# Mutating a nanobody against a nucleic acid-binding protein

Target, a nucleic acid-binding protein: MRKVIVNSTPLIVLCGIGKLNILKEMYEKIIITSAVFREVTAKDDSACVQIKSAGAWVHVEQIKDHGEKKMYKAKLHDGEVEVMILAQERSADLVILDDNAAKKTAKYLGLTVTGTLGVLVKAKRQGIIEEVRPLLSEMRQNGFYVSKTVESMVLEQAGE

Starting nanobody, numbered sequentially like the target: QVQLQESGGGLVQAGGSLRLSCTVSGRISSTGAMGWFRQAAGKGREFVAAMEWSGGRTYHTDSVKGRFTISKDSAKNTMYLQMNSLKPEDTAVYYCAHTDDEIEFGLNLELLNWGQGTQVTVSS

Modelled complex:
């Protein structure tokens, strides 16, 4: 069973398109930090409801070494720093992040990384969803930025 | 750790041809992908072509379709870019790129492994 740690943005985006269950179907369970849980449940919205009602397959865990945060660049959000610290503490098999600086940092740390778009393409290739294109449209309506170049590559990787 | 070595760049007249090579030291995952990006002076890095390492599926940007062909020699861990009918606007530094997860190729440029680049100059 893979240890998969997920940051706030992928959770919020997937909840916003009604596809949080993709993570359960792909990975069986996921781990989020206490900071991510607080962030996603800070508003009484759809993401909050979905995460609170997810039950046992979404595990909330705390980092042990809070002092390690100072080793990270100031450009990273505190929640992203905690995701990386937890990933190292738990020897995570995968970290799901969307911020470019966070992805770059995680790669330097030797972590395996994907983003929300990568999750959608993989879900389609596994038969969990039928099409990526309409989900991209919903994500854009909800404020998720996708450049034309990235959209073209997502659709090429998805065979659409 | 994967290292990429490009070769085959140079100066060529418009209408001419070049073949770029990219050799990978280490193992290329069966789920990996390799490809080419290019960067003209003063511009960002742009996608040129890519291939899935096992599946054989290839992609080319519109401006090179019919002129550039990506291929591989799996026994040598080498990817090729055959560039025909070259135009001055093809002038750029060409970078080989690799990822172990073919789905991530092009989605997350920061997650790609990059070569050092090889200069291609097309004179008019």
């Amino acid at each position: 069973m893979r240890k998969v740690i997920v940051n706030s943005t992928p959770l919020i985006v997937l909840c916003g398109i009604g596809k949080l269950n993709i993570l359960k179907e792909m990975y069986e369970k996921i781990i989020i930090t206490s900071a991510v849980f607080r962030e996603v449940t800070a508003k009484d919205d759809s993401a909050c409801v979905q995460i609170k009602s997810a039950g046992a397959w979404v595990h909330v865990e705390q980092i042990k070494d809070h002092g390690e945060k100072k080793m990270y660049k100031a450009k990273l959000h505190d929640g992203e720093v905690e995701v990386m610290i937890l990933a190292q503490e738990r020897s995570a098999d995968l970290v799901i992040l969307d911020d470019n600086a966070a992805k770059k940092t995680a790669k330097y740390l030797g972590l395996t990384v994907t983003g929300t778009l990568g999750v959608l393409v993989k879900a389609k290739r596994q038969g969990i969803i039928e099409e990526v294109r309409p989900l991209l449209s919903e994500m854009r309506q909800n404020g998720f930025y996708v450049s034309k170049t990235v959209e073209s590559m997502v659709l090429e990787q998805a065979g659409e | 750790q994967v290292q990429l070595q490009e070769s085959g760049g140079g100066l060529v007249q418009a209408g001419g041809s070049l073949r770029l090579s990219c050799t990978v030291s280490g193992r290329i995952s069966s789920t990996g992908a390799m490809g080419w990006f290019r960067q003209a002076a003063g511009k960002g890095r742009e996608f040129v072509a890519a291939m899935e390492w096992s599946g054989g599926r290839t992609y080319h940007t519109d401006s090179v379709k019919g002129r550039f062909t990506i291929s591989k020699d799996s026994a040598k861990n080498t990817m090729y870019l055959q560039m025909n009918s070259l135009k001055p606007e093809d002038t750029a530094v060409y970078y080989c790129a690799h990822t172990d997860d073919e789905i991530e190729f092009g989605l997350n440029l920061e997650l790609l492994n990059w070569g050092q680049g090889t200069q291609v100059t097309v004179s008019s």

All structures and binding effects here are computed predictions, not measurements.

## 1. G106→L and E110→A

Q: How do G106→L and E110→A, both in the binder's CDR3, change affinity for the target?

A: They are predicted to lower it sharply, and the starting design remains the incumbent. G106 only grazes target M153, whereas E110 lies against target N100, K103 and K104 and forms a salt bridge with that K103. The mutant cannot be placed reliably. Losing an acid beside lysines is a plausible cause, but neither mutation is tested alone.

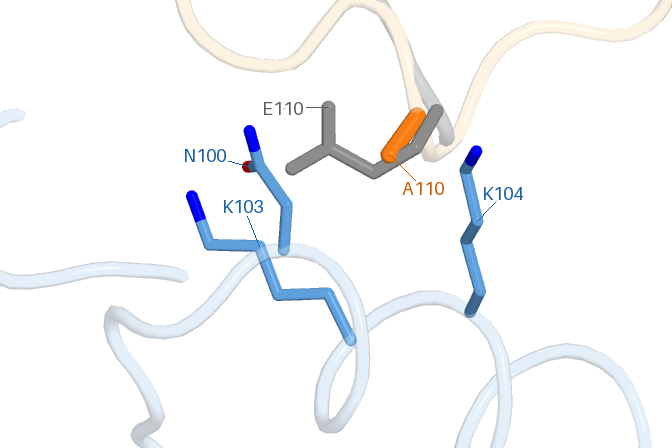
E110→A near target N100, K103 and K104, with the old side chain gray, the new one orange and target residues blue. In every panel, a dashed line is a polar contact in that particular model; the description keeps to bonds found in a majority of the models.

## 2. G106→L and N108→D

Q: Do G106→L and N108→D in CDR3 make this a better binder?

A: Yes, a far better one by prediction, and both mutations are carried forward. L106 skims target M153, as glycine did. At binder position 108, a hydrogen bond to target K103 becomes a salt bridge. Framework residues join in, F37 against target M153 and R45 bonding to the backbone of target T149, while binder E102 switches from target R125 to K122. The new charge pair may help, though the mutations share the credit. Leucine's presence here also casts suspicion on E110→A in the previous mutant.

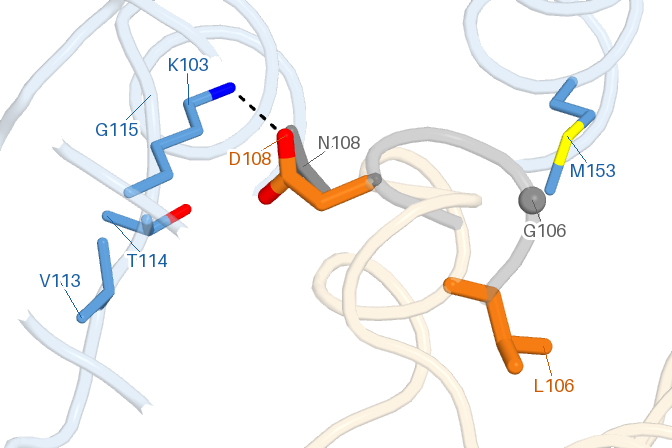
N108→D and G106→L with target K103, T114, G115 and M153.

## 3. E104→D

Q: Imagine a binder that differs from the incumbent only by E104→D in CDR3. How would its affinity compare?

A: Its predicted affinity is much lower. E104 lies along target G118, V121 and K122, forms salt bridges with target K122 and R125, and makes a backbone hydrogen bond to target Q157. D104 engages target T114 instead, and the binder shifts, losing its F37 and R45 contacts. Aspartate keeps the charge but is one carbon shorter, so reach appears to matter.

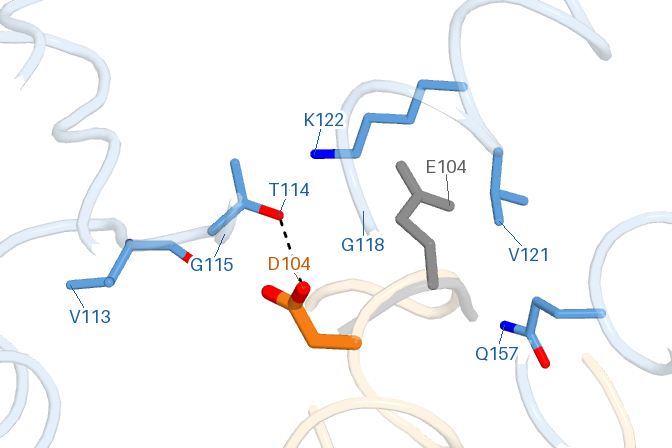
E104→D with target T114, G118, V121, K122 and Q157.

## 4. L107→Y

Q: What would you expect L107→Y in CDR3 to do to binding strength, if anything?

A: It is expected to weaken it greatly. L107 nestles against a hydrophobic patch of target L117, M153 and V154. Tyrosine adds a hydrogen bond to the backbone of target G115 but leaves target M153, and binder E104 loses its salt bridge to target K122. The larger ring probably fits poorly and disturbs the surrounding loop.

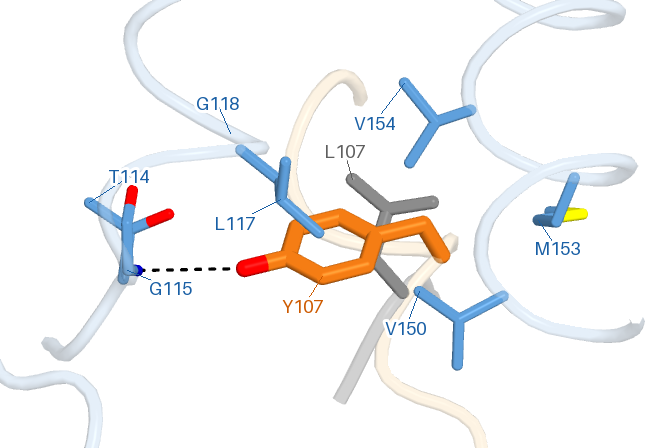
L107→Y with target G115, L117, G118, M153 and V154.

## 5. D101→N and I103→G

Q: Can the mutant with D101→N and I103→G in CDR3 out-bind the incumbent?

A: No, it is predicted to fall far short. D101 hardly reaches target T112, while N101 bonds to the backbone of target V113. I103 rests on target Q157 and makes a backbone hydrogen bond to it; G103 does neither. Binder E102 also loses its salt bridge to target K122. Glycine may loosen the loop, though this pair alone cannot assign blame.

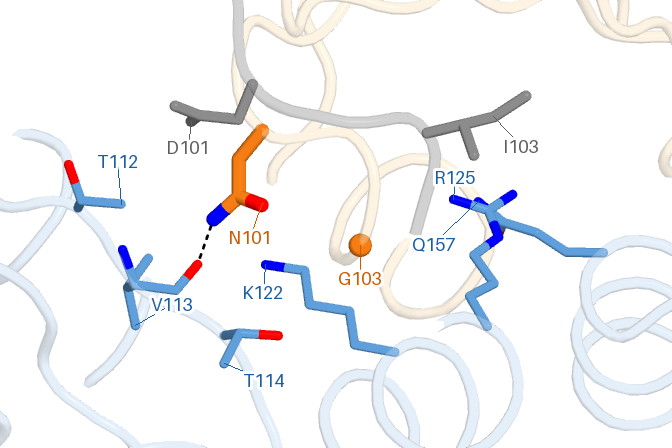
D101→N and I103→G with target T112, V113, K122 and Q157.

## 6. D108→Y

Q: True or false: the CDR3 mutant D108→Y binds less tightly than the incumbent.

A: True, and the predicted loss is large. Tyrosine still touches target K103 and adds hydrogen bonds to the backbone of target G115, L117 and G118, but it cannot keep aspartate's salt bridge. The binder shifts, and its F37 and R45 contacts go. A small acid seems to suit this spot better than a bulky neutral ring.

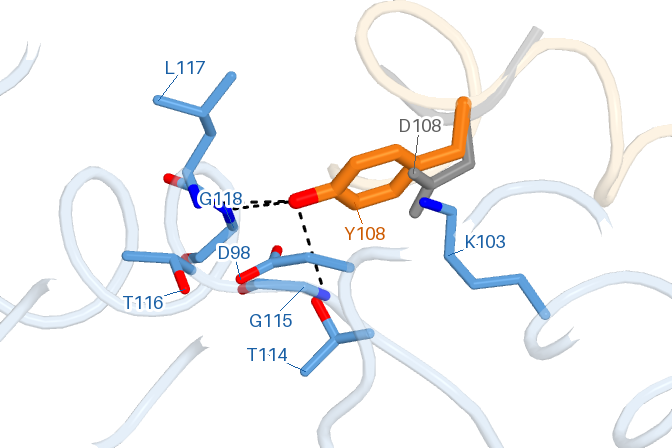
D108→Y with target K103, T114, G115, L117 and G118.

## 7. E104→W and L109→I

Q: How do E104→W and L109→I in CDR3 change affinity?

A: They are predicted to lower it a great deal. Tryptophan still lies against target G118 and K122 but gives up the salt bridges to target K122 and R125. L109 touches target M153, whereas I109 finds no lasting partner. Either loss could matter; the first fits the idea that this basic patch wants a long, acidic side chain.

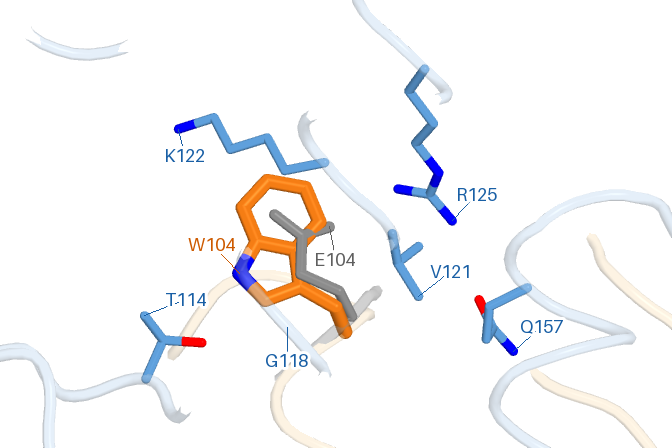
E104→W with target G118, V121, K122, R125 and Q157.

## 8. Y59→Q

Q: Does Y59→Q in CDR2 make this a better binder?

A: No, the prediction is a worse one. Both side chains lie against target E156 and Q157, but in the mutant, binder I103 and E104 lose contacts with that Q157. The rigid ring may support the neighboring CDR3 better than flexible glutamine does.

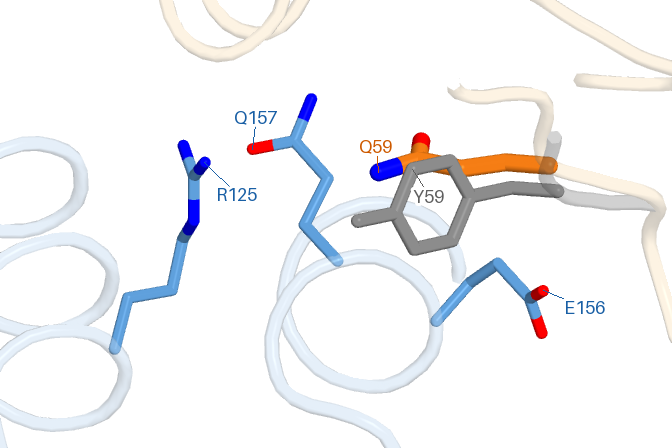
Y59→Q with target R125, E156 and Q157.

## 9. L112→E

Q: Suppose the incumbent changes only by L112→E in CDR3. How would affinity compare?

A: Modelled affinity is far lower. Binder L112 has no persistent contact with the target, yet the mutant yields no trustworthy complex. Contacts do not explain this. Perhaps a charge here upsets the loop's own shape.

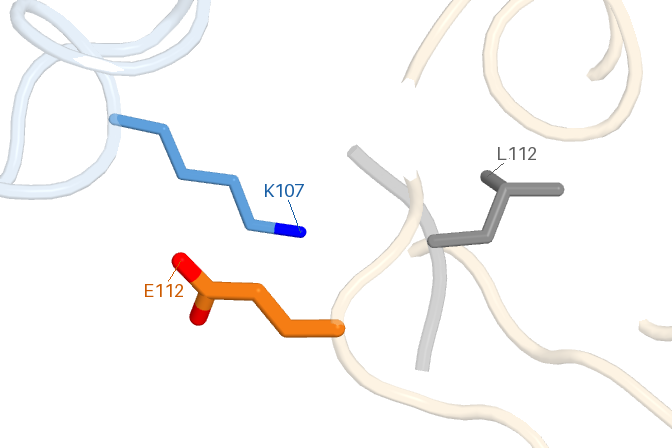
L112→E, laid onto the earlier design's pose, near target K107.

## 10. D101→N

Q: What would you expect D101→N alone to do to binding strength?

A: It is predicted to strengthen it, and this mutant becomes the incumbent. Both CDR3 side chains merely brush target T112, so contacts leave the gain unexplained. Removing an unpaired charge from an acid-rich loop might help. The result also points to I103→G as the likely problem in mutant 5.

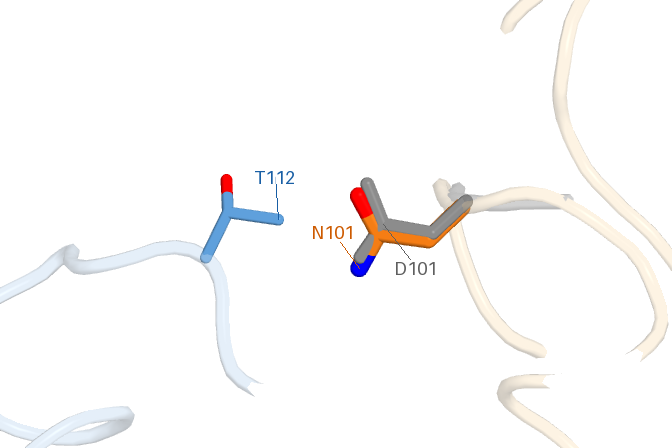
D101→N near target T112.

## 11. E102→P

Q: Can the CDR3 mutant E102→P out-bind the incumbent?

A: No, its predicted binding is far weaker. E102 forms a salt bridge with target K122, and with proline there is no dependable placement on the target. Proline both removes the charge and restricts the backbone, and either could be responsible.

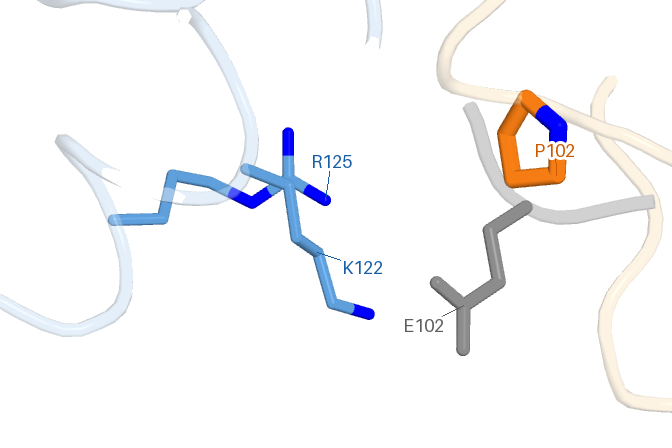
E102→P, laid onto the earlier design's pose, near target K122 and R125.

## 12. F105→Y and L112→A

Q: True or false: with F105→Y and L112→A in CDR3, the binder holds less tightly than the incumbent.

A: True, predicted binding is weaker. F105 sits against target L94 and the target loop of T112, V113 and T114. Tyrosine keeps the loop contacts but loses target L94, perhaps because its hydroxyl is unwelcome beside a hydrophobic residue. At binder position 112, leucine and alanine both just graze target K107. The effects of the two mutations cannot be separated.

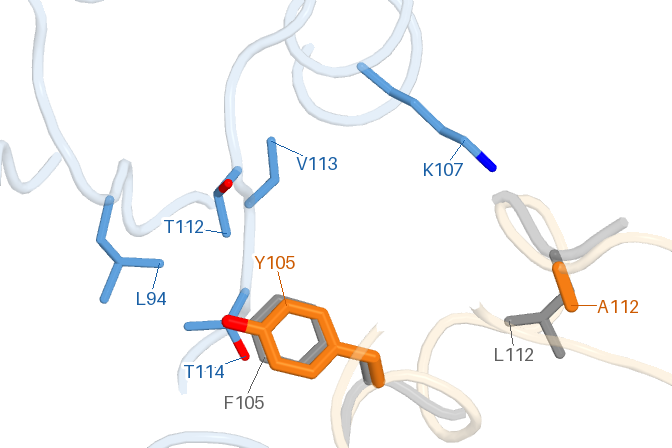
F105→Y and L112→A with target L94, K107, T112, V113 and T114.

## 13. F105→L

Q: How does F105→L in CDR3 change affinity?

A: It is predicted to lower it steeply. Leucine leaves the site formed by target L94 and T112 to T114, and only skims target Q157. Binder E102 also loses its salt bridge to target K122. Being hydrophobic is apparently not enough: the broad, flat ring seems to anchor this part of the loop.

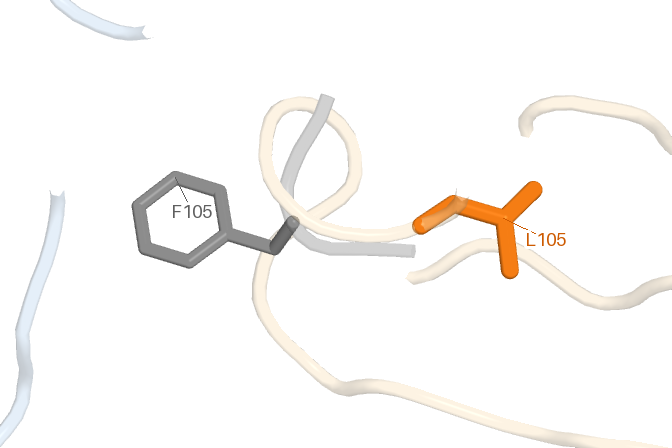
F105→L, with the old binder laid onto the new pose and no target residue close enough to draw.

## 14. A33→S

Q: Does A33→S in CDR1 make this a better binder?

A: Yes, it is predicted to, and the mutation joins the incumbent. Neither side chain keeps up any contact with the target, so the cause is unclear. Binder R57 stops pressing against target R125, which might ease repulsion, although these positive charges remain close.

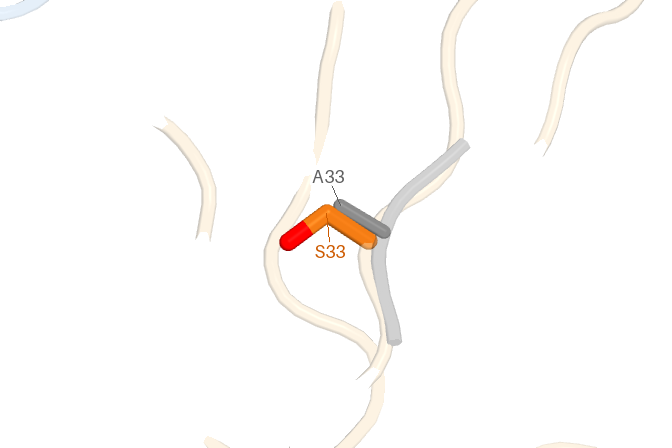
A33→S, with no target residue close enough to draw.

## 15. R57→K and L106→K

Q: Imagine the incumbent with R57→K in CDR2 and L106→K in CDR3. How would its affinity compare?

A: Predicted affinity is much lower, and the complex cannot be modelled with confidence. R57 sits near target R125, and lysine keeps the same unfavorable charge. L106 lightly touches target M153 and Q157, so lysine there would add a positive charge near methionine, in a loop facing basic residues. That looks the more disruptive change, but it is not isolated.

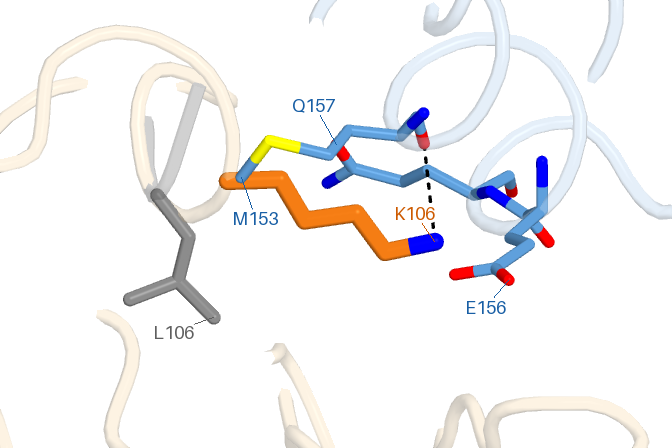
L106→K with target M153, E156 and Q157.

## 16. F105→K

Q: What should F105→K in CDR3 do to binding strength, if anything?

A: It is expected to weaken it severely. The incumbent's ring lies against target L94 and T112 to T114, while the mutant has no convincing binding position. A flexible, charged chain is probably a poor substitute at this uncharged site, consistent with the apparent need for a ring.

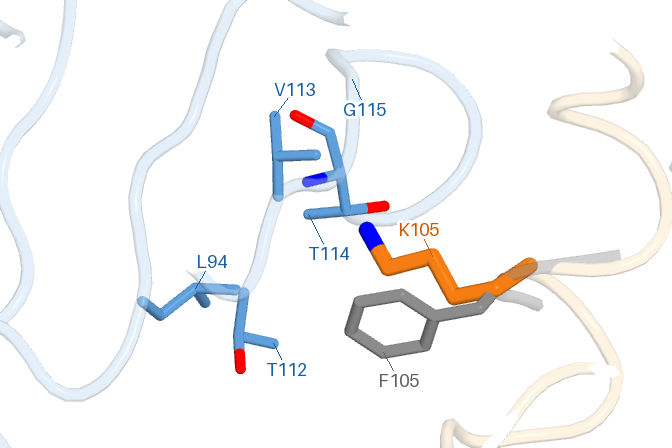
F105→K, laid onto the earlier design's pose, with target L94, T112, V113 and T114.

## 17. I103→L and F105→L

Q: Can the mutant with I103→L and F105→L in CDR3 out-bind the incumbent?

A: No, it trails far behind in the predictions. L103 trades isoleucine's hold on target Q157 for contact with target K122 and R125. L105 again abandons the phenylalanine site, only brushing target M153, and binder E104 slips off target G118 and V121. F105→L was already very costly alone, so the effect of I103→L remains uncertain.

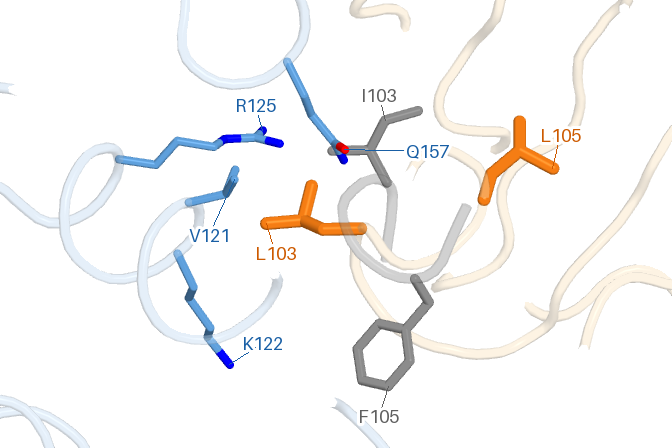
F105→L and I103→L, with the old binder laid onto the new pose, near target V121, K122, R125 and Q157.

## The final design

The best design is mutant 14, carrying A33→S, D101→N, G106→L and N108→D. It is predicted to bind far better than the start, with a confidently modelled interface.

Final sequence: QVQLQESGGGLVQAGGSLRLSCTVSGRISSTGSMGWFRQAAGKGREFVAAMEWSGGRTYHTDSVKGRFTISKDSAKNTMYLQMNSLKPEDTAVYYCAHTDNEIEFLLDLELLNWGQGTQVTVSS

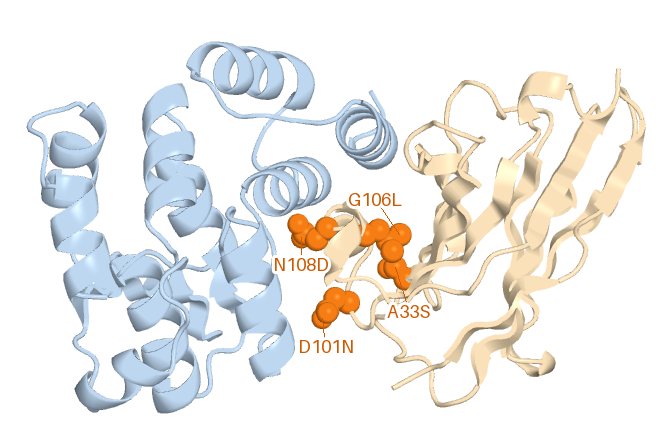
The final complex, with the target pale blue, the binder pale orange and side chains that differ from the start as orange spheres.

## What this target wants

The predictions favor a CDR3 that combines well-placed acids with closely fitting hydrophobic residues. Binder E102 and the long E104 meet target K122, with E104 also reaching target R125. Binder D108 pairs with target K103, and E110 lies against target K104. Among the residues tried, phenylalanine does best at binder position 105, against target L94 and the adjacent loop, and leucine at 107, against target L117, M153 and V154.

Binder I103 and Y59 hold target Q157, while binder L109 and framework F37 and F47 cover target M153. At the margins, the predictions prefer binder N101 and S33, for reasons the contacts do not reveal.

They disfavor shortening binder E104, putting tyrosine at 107 or 108, removing the ring at 105 or 59, and placing proline at 102, glutamate at 112 or, probably, glycine at 103. Extra acid is not helpful everywhere, and new hydrogen bonds do not rescue predicted binding when existing salt bridges and packing are lost.